Designing a minibinder against a Dokdonella Hpt domain-containing protein

The binder covers a mostly helical surface on its target, an Hpt domain-containing protein from Dokdonella sp. This surface mixes small and hydrophobic residues with polar ones, including several arginines.

Target sequence: MIDADSRLEALHARYRSSLPGKRASLELAWHALRTDPNGPEKFEALRRLIHRLAGSAPTYGLIEVGRAAVRANAVLDKSRSAFDGNTQAARAASLVQVGVQIERLLQVLDQETPGGS

Starting binder, 65 residues: MKIEDFKSLEEIYEYYKNDEIFKKAFKSYLKAVEQYPDGDYYKENAVENFIEGNSEDLFEYLAEQ

A model of the two together, with the target as the first chain:
């Protein structure tokens, strides 16, 4: 019978092994939004990935990934209206703000996966 | 039991709340998010956000047990 601490360590390892895939999905969603920011669909796809990281990474001791994802979520939440029936200028301004947070999150993910790629 | 077999977040929480892995994971989540400057949403809606954030990792692991 494997105890709870050993099972939790296995779960931590499993989560960490999934991070390259999560990073790739995040990068693809960000690229899609940057390329075609019209309408809310690509914004919400990106937001869902951020939300899942914010809710999961803290669980597994990835404190800085969690912090960056939580901050990115706050910025995306404030930016939502720019991608839903707003002007192209509003979307462009919001892409800059969102981009700062997404690039920071990608950088933190790279720091936490030293064997990554 | 798969997470999508439940009718609500309340059912998921009630089913797993006494599981040792679930309890340790949730405690770790709370400890981290309460320290984040931007973490109010994830702290104030902790059960919902924890379950949603871990739907693919923790709960898939628990369902395999």
């Amino acid at each position: 019978m494997i105890d709870a601490d050993s099972r939790l360590e296995a779960l931590h390892a499993r989560y960490r092994s999934s991070l390259p895939g999560k990073r790739a999905s995040l990068e693809l969603a960000w690229h899609a939004l940057r390329t075609d920011p019209n309408g809310p669909e690509k914004f919400e796809a990106l937001r869902r990935l951020i939300h899942r990281l914010a809710g999961s990474a803290p669980t597994y001791g990835l404190i800085e990934v969690g912090r960056a994802a939580v901050r990115a979520n706050a910025v995306l939440d404030k930016s939502r209206s720019a991608f839903d029936g707003n002007t192209q200028a509003a979307r462009a301004a919001s892409l800059v703000q969102v981009g700062v947070q997404i690039e920071r999150l990608l950088q933190v993910l790279d720091q936490e996966t030293p064997g990554g790629s | 039991m798969k997470i999508e077999d439940f009718k609500s977040l309340e059912e998921i929480y009630e089913y797993y709340k006494n599981d040792e892995i679930f309890k340790k994971a949730f405690k770790s989540y709370l400890k981290a998010v309460e320290q984040y400057p931007d973490g109010d949403y994830y702290k104030e809606n902790a059960v919902e956000n924890f379950i949603e954030g871990n739907s693919e990792d923790l709960f898939e692991y628990l369902a395999e047990q």

Structures and outcomes alike are computed here, and none comes from an assay. Each variant is made from, and compared with, the parent sequence, meaning the best design so far. Residues belong to the binder unless marked as the target's.

1. What does D38E do? Result: It ranks about the same, and the parent sequence stays. In a binder loop, D38 forms a salt bridge with target R71. The longer glutamate rests against target R71 and A74 without that bridge, which suggests the charge pair is dispensable.

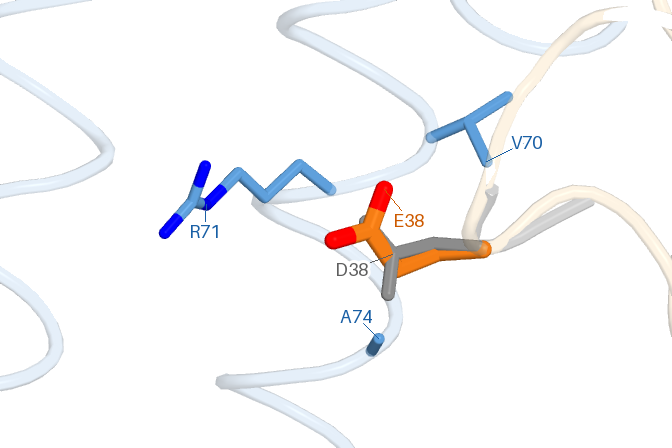
D38E with target V70, R71 and A74, showing the old side chain in gray, the new one in orange and target residues in blue. Each close-up shows one of several predicted models, with close polar atoms joined by dashes; the text counts only contacts that most of the models share.

2. How does E60R fare? Result: It is predicted to be tolerated, but is not adopted. Either side chain at this helix 4 position only grazes target R14, probably too lightly for the charge reversal to matter.

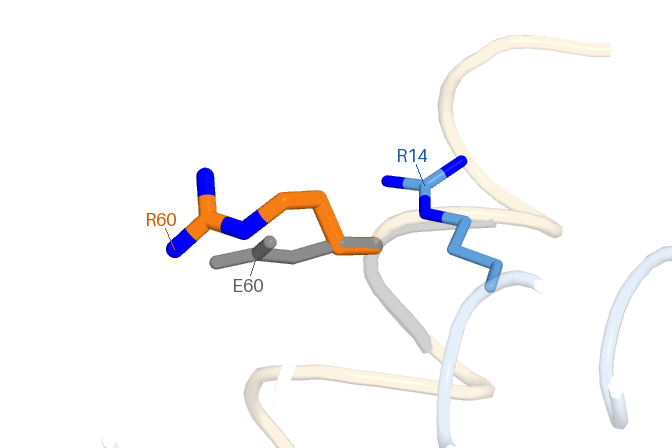
E60R beside target R14.

3. What happens with V33I? Result: The ranking is essentially unchanged, so V33 stays. Both side chains reach from helix 2 to target P58. Y36 loses its hydrogen bonds to the backbone of target I63 and R67, while Q35 gains contacts with those residues, perhaps compensating.

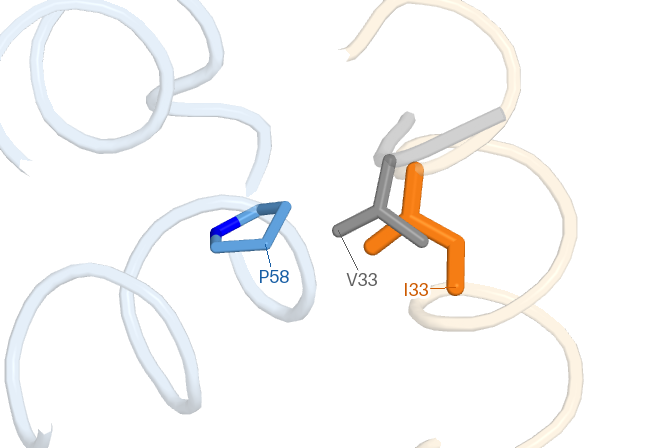
V33I next to target P58.

4. What is the effect of E20L/A25N/D57W/Y61L? Result: The variant ranks about level with the parent sequence and is set aside. On helix 4, W57 gives up a salt bridge to target K22 and lies against target R14, Y15 and S18, while L61 keeps target L11 and adds target R7. On helix 2, N25 meets target T59 and L20 has no lasting contact. Gains and losses may cancel.

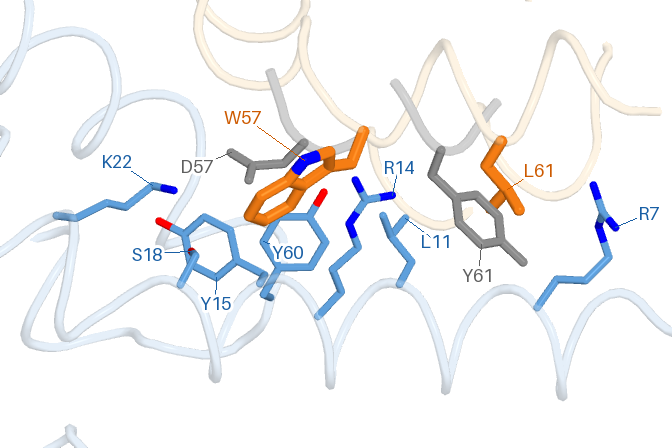
D57W and Y61L with target R7, L11, R14, Y15, S18 and K22.

5. How does A25S/Y42N/F50T/E64Q compare? Result: It ranks much lower and is dropped. Y42 on helix 3 hydrogen-bonds to target H51 and N73 and covers target A54 and V70; the smaller asparagine holds none of these. T50 loses the packing against target T59, Q64 loses the salt bridge to target R14, and S25 makes only glancing contact. Removing the aromatic rings is a likely cause, though no mutation is isolated.

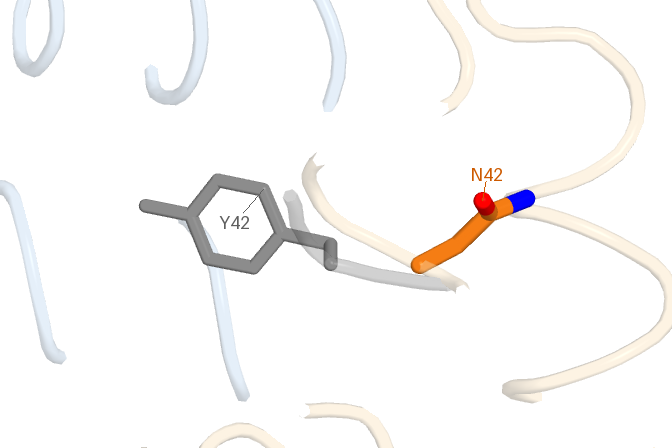
Y42N, with the old binder laid onto the new pose.

6. What does Y61L do alone? Result: It ranks higher and becomes the parent sequence. Tyrosine touches target L11, whereas leucine touches both target L11 and R7, possibly fitting better against the arginine's nonpolar stem. Nearby, D57 switches its salt bridge from target K22 to R14, so the benefit may involve the neighbouring part of helix 4 too.

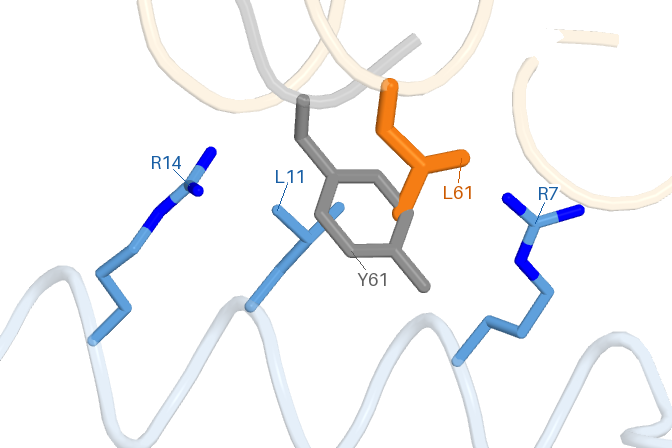
Y61L with target R7, L11 and R14.

7. What comes of K31E/S55H/L58F/L61F? Result: The set is predicted to be severely damaging and is not kept. H55 loses the serine's hydrogen bond to target R52, and position 31 remains out of contact. F58 still meets target L11, and F61 spreads over target R7, A10, L11 and R14. The bulky rings may shift the binder, since the distant Y36 and D38 also lose contacts.

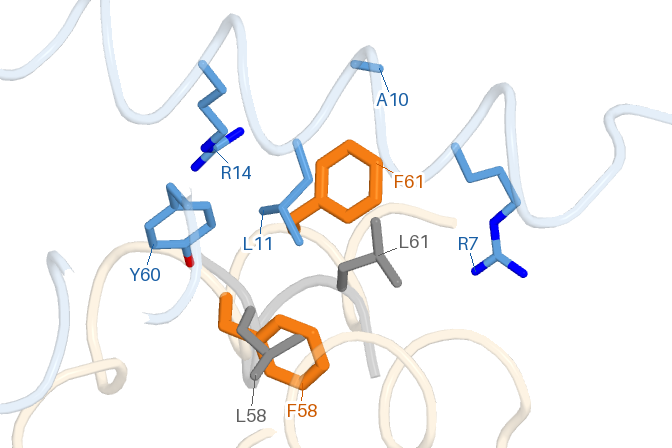
L61F and L58F with target R7, A10, L11, R14 and Y60.

8. How does N49E rank? Result: Lower, so N49 is retained. On helix 4, the glutamate keeps the contact with target H51 and adds a hydrogen bond to it. However, Y42 loses its own hydrogen bond and packing there, suggesting that the new interaction displaces a more useful one.

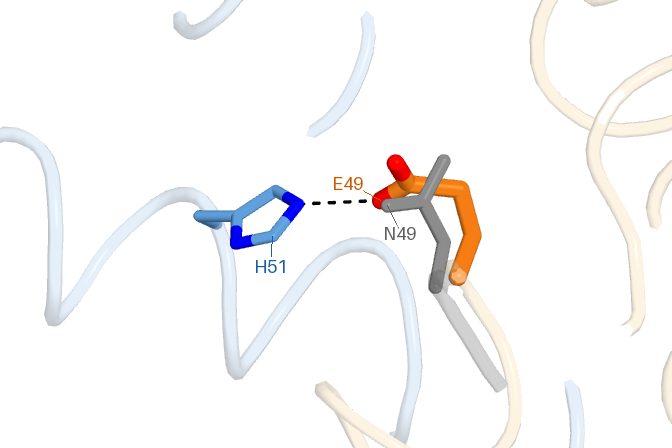
N49E beside target H51.

9. What about Y41M/Y42F/E52Q/S55P? Result: This variant ranks far lower and is discarded. F42 preserves the ring's packing but lacks the hydroxyl that bonds to target H51 and N73. Q52 also loses a hydrogen bond to target H51, and P55 touches target R52 without the serine's hydrogen bond. Position 41 stays marginal. Lost polar contacts and a proline in helix 4 could both contribute.

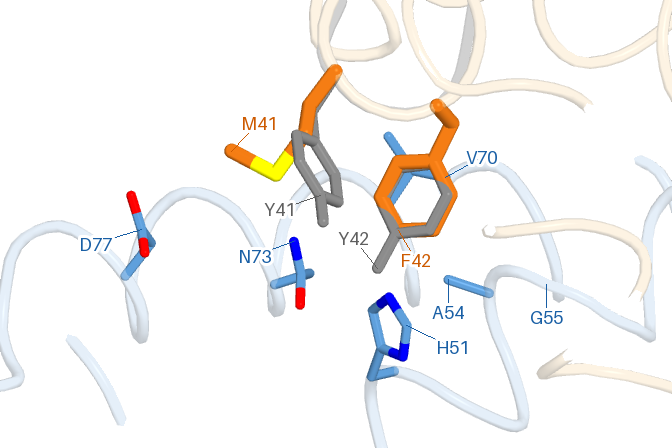
Y42F and Y41M with target H51, A54, V70 and N73.

10. What follows from E52Y? Result: It is predicted to be damaging, and E52 stays. The tyrosine lies against target H51 and R52, with a backbone hydrogen bond to the latter, but the glutamate's bond to target H51 disappears. So does that of Y42. Added packing apparently fails to replace the original arrangement around this histidine.

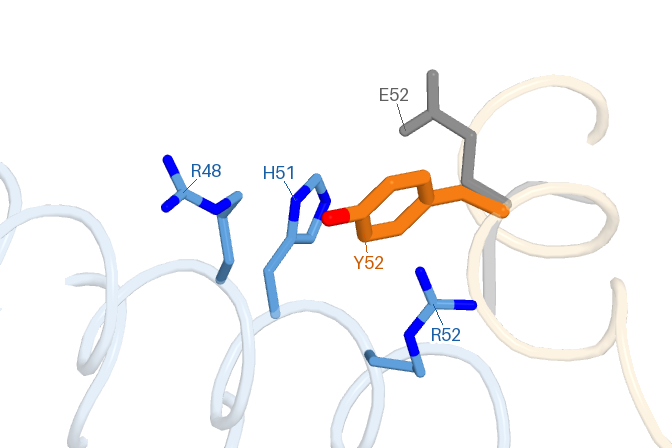
E52Y with target R48, H51 and R52.

11. How does D57Y fare? Result: It is predicted to be tolerated, leaving the parent sequence as it is. The aspartate's salt bridge to target R14 gives way to ring packing against target L11, R14 and Y15. E60 now pairs with that arginine, which may even out the exchange.

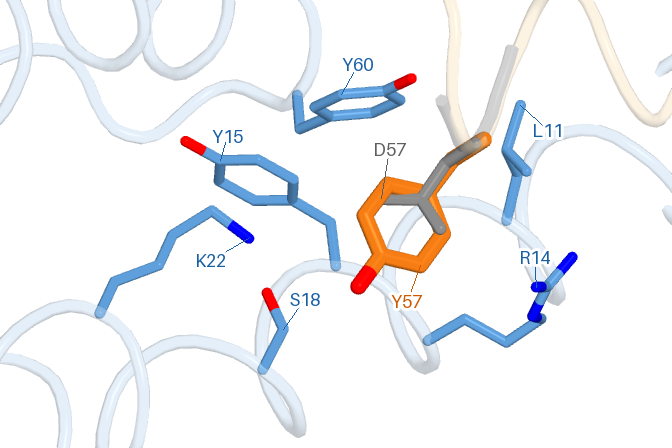
D57Y with target L11, R14, Y15 and S18.

12. What does P37E/Y41K/D57E/L61Y do? Result: It ranks much lower and is not carried forward. E37 and K41 lose what were only faint contacts, E57 pairs with target K22 instead of R14, and Y61 still meets target R7 and L11. Elsewhere, D38 lets go of target R71 and Y42 loses its hydrogen bond to target H51, so the loop and helix 3 may be disturbed.

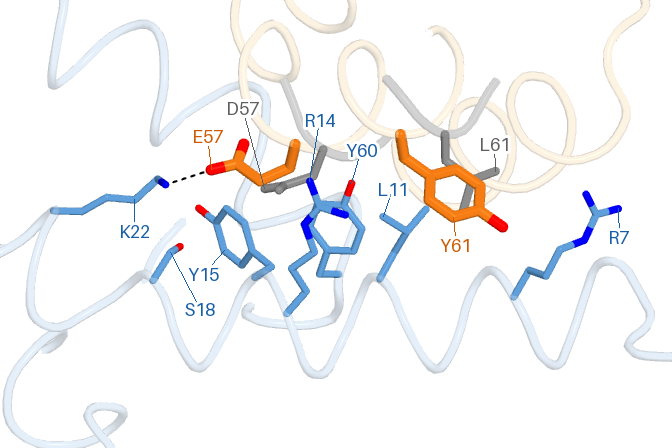
D57E and L61Y with target R7, L11, R14, Y15 and K22.

13. What happens with E52Q/G53A/E56D/L58I? Result: The combination is predicted to be highly damaging and is dropped. In the parent sequence, E52 hydrogen-bonds to target H51, E56 pairs with target R52, and L58 meets target L11. G53 lies close to target G55 and S56, where a methyl group might be crowded. The variant cannot be placed reliably on the target, so the cause remains uncertain.

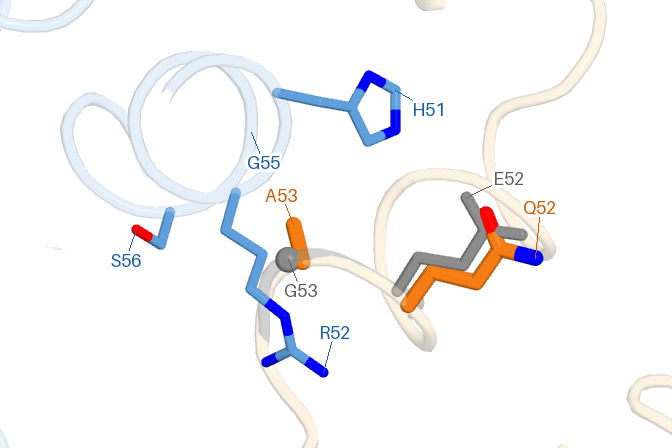
G53A and E52Q with target H51, R52, G55 and S56.

14. How does I21E/Y29K/A32V/E56S compare? Result: It ranks far below the parent sequence, which stands. Beforehand, I21 rests on target A4 and R7, Y29 on target G55 and P58, and A32 on target P58, while E56 pairs with target R52. Putting charges on the packing face of helix 2 is plausibly costly, but no dependable arrangement emerges to show the new contacts.

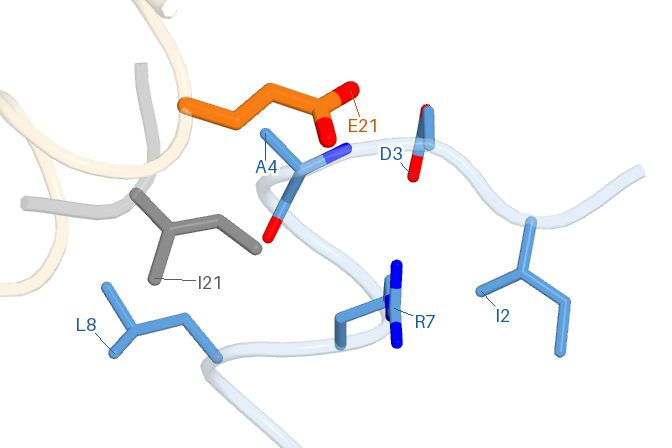
I21E with target A4, R7 and L8, the variant laid onto the earlier design's pose.

15. What is the effect of S55E/D57Y/F59L/L61Y? Result: It is predicted to be advantageous and becomes the parent sequence. E55 replaces a hydrogen bond to target R52 with a salt bridge, and E56 gains one with target K22. Y57 lies along target R14, Y15 and S18, Y61 keeps its predecessor's packing and hydrogen-bonds to target R7, and position 59 stays out of contact. Since D57Y alone is neutral and leucine outranks tyrosine at 61 in variant 6, the gain may depend on the combination.

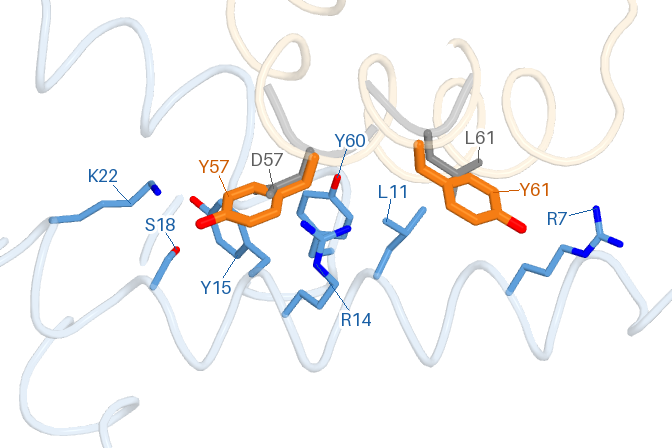
D57Y and L61Y with target R7, L11, R14, Y15, S18 and K22.

16. What comes of I21L/D38L/L58P/Q65D? Result: It ranks much lower and is discarded. L21 meets target R7, L8 and L11, and the terminal D65 forms a salt bridge with target R7. However, L38 loses the packing and salt bridge at target R71, P58 loses a backbone hydrogen bond to target Y60, and Y42 no longer bonds to target H51. Proline may distort helix 4, though its share is unknown.

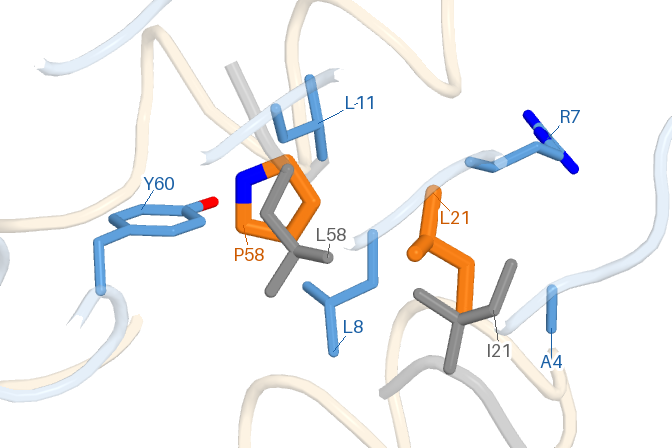
I21L and L58P with target A4, R7, L8, L11 and Y60.

17. What does I21V do? Result: It is predicted to be tolerated, and I21 is kept. Valine retains the contacts with target A4 and R7 and adds target L8, so a smaller branched hydrophobic residue seems sufficient here.

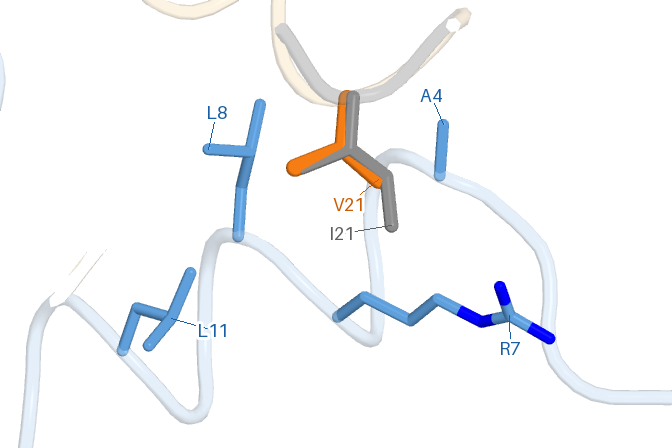
I21V with target A4, R7, L8 and L11.

18. How does E20V/Q35E/G39A/F50H fare? Result: The variant ranks far lower and is not adopted. H50 adds a hydrogen bond to target T59, E35 gains contacts with target I63 and R67, and V20 and A39 contribute little or no contact. Meanwhile, Y36 changes its hydrogen-bond partners and D38 stops packing against target R71. Replacing the flexible G39 might reshape the adjoining loop, or histidine might suit position 50 less than phenylalanine does.

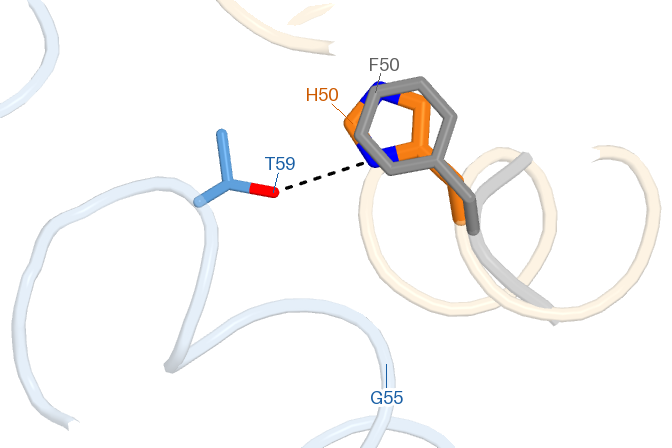
F50H with target G55 and T59.

19. What happens with D40P? Result: It ranks lower, so D40 stays. Neither residue makes lasting contact with the target, yet D38 loses its hold on target R71 and Y42 its hydrogen bond to target H51. Proline probably acts indirectly, by constraining the backbone near the start of helix 3.

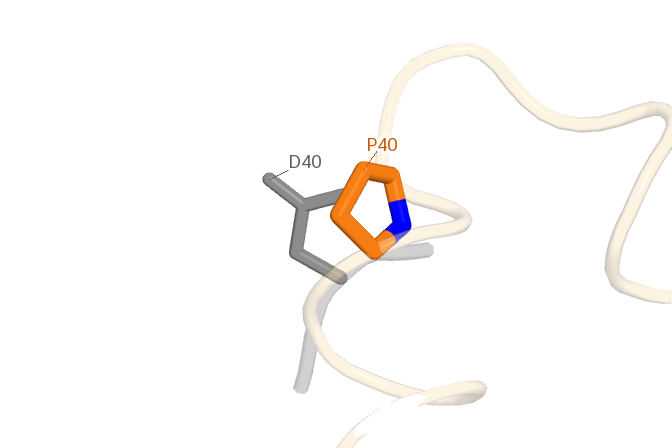
Close-up of D40P in the binder.

The best design overall is variant 15, which ranks far higher than the start and has a confidently predicted interface. Its net mutations are S55E/D57Y/F59L, because position 61 returns to tyrosine.

Final sequence: MKIEDFKSLEEIYEYYKNDEIFKKAFKSYLKAVEQYPDGDYYKENAVENFIEGNEEYLLEYLAEQ

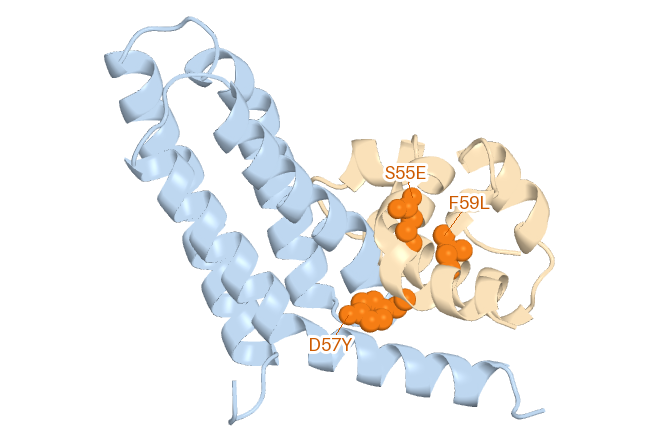
The whole final complex, with the target pale blue, the binder pale orange and side chains that differ from the start as orange spheres.

What does this target want from a binder? The predictions favor aromatic and small nonpolar residues over its central patch: Y29, A32, V33 and Y36 around target P58, and F50 on target T59. Y36 also extends to target I63, G66, R67 and V70, though it is never mutated. Isoleucine or valine serves at 21 and 33. Position 42 appears to need tyrosine, with a ring for packing and a hydroxyl for target H51 and N73. Loss of its bond to that histidine recurs among lower-ranked variants, including the single mutations N49E, E52Y and D40P.

Along helix 4, the predictions favor glutamates at 52, 55 and 56, facing target H51, R52 and K22 respectively, with N54 bonding to target G55 and T59. Position 57 accepts aspartate or tyrosine near target R14 and Y15. Position 61 takes leucine or tyrosine against target R7 and L11, depending on its neighbours.

The predictions argue against changes that compete with Y42 for target H51, and against proline at 40. Less certainly, because these come only in combinations, they disfavor proline at 55 or 58, charges at 21 and 29, and replacing G39 or G53. A new contact is best judged alongside what it displaces elsewhere.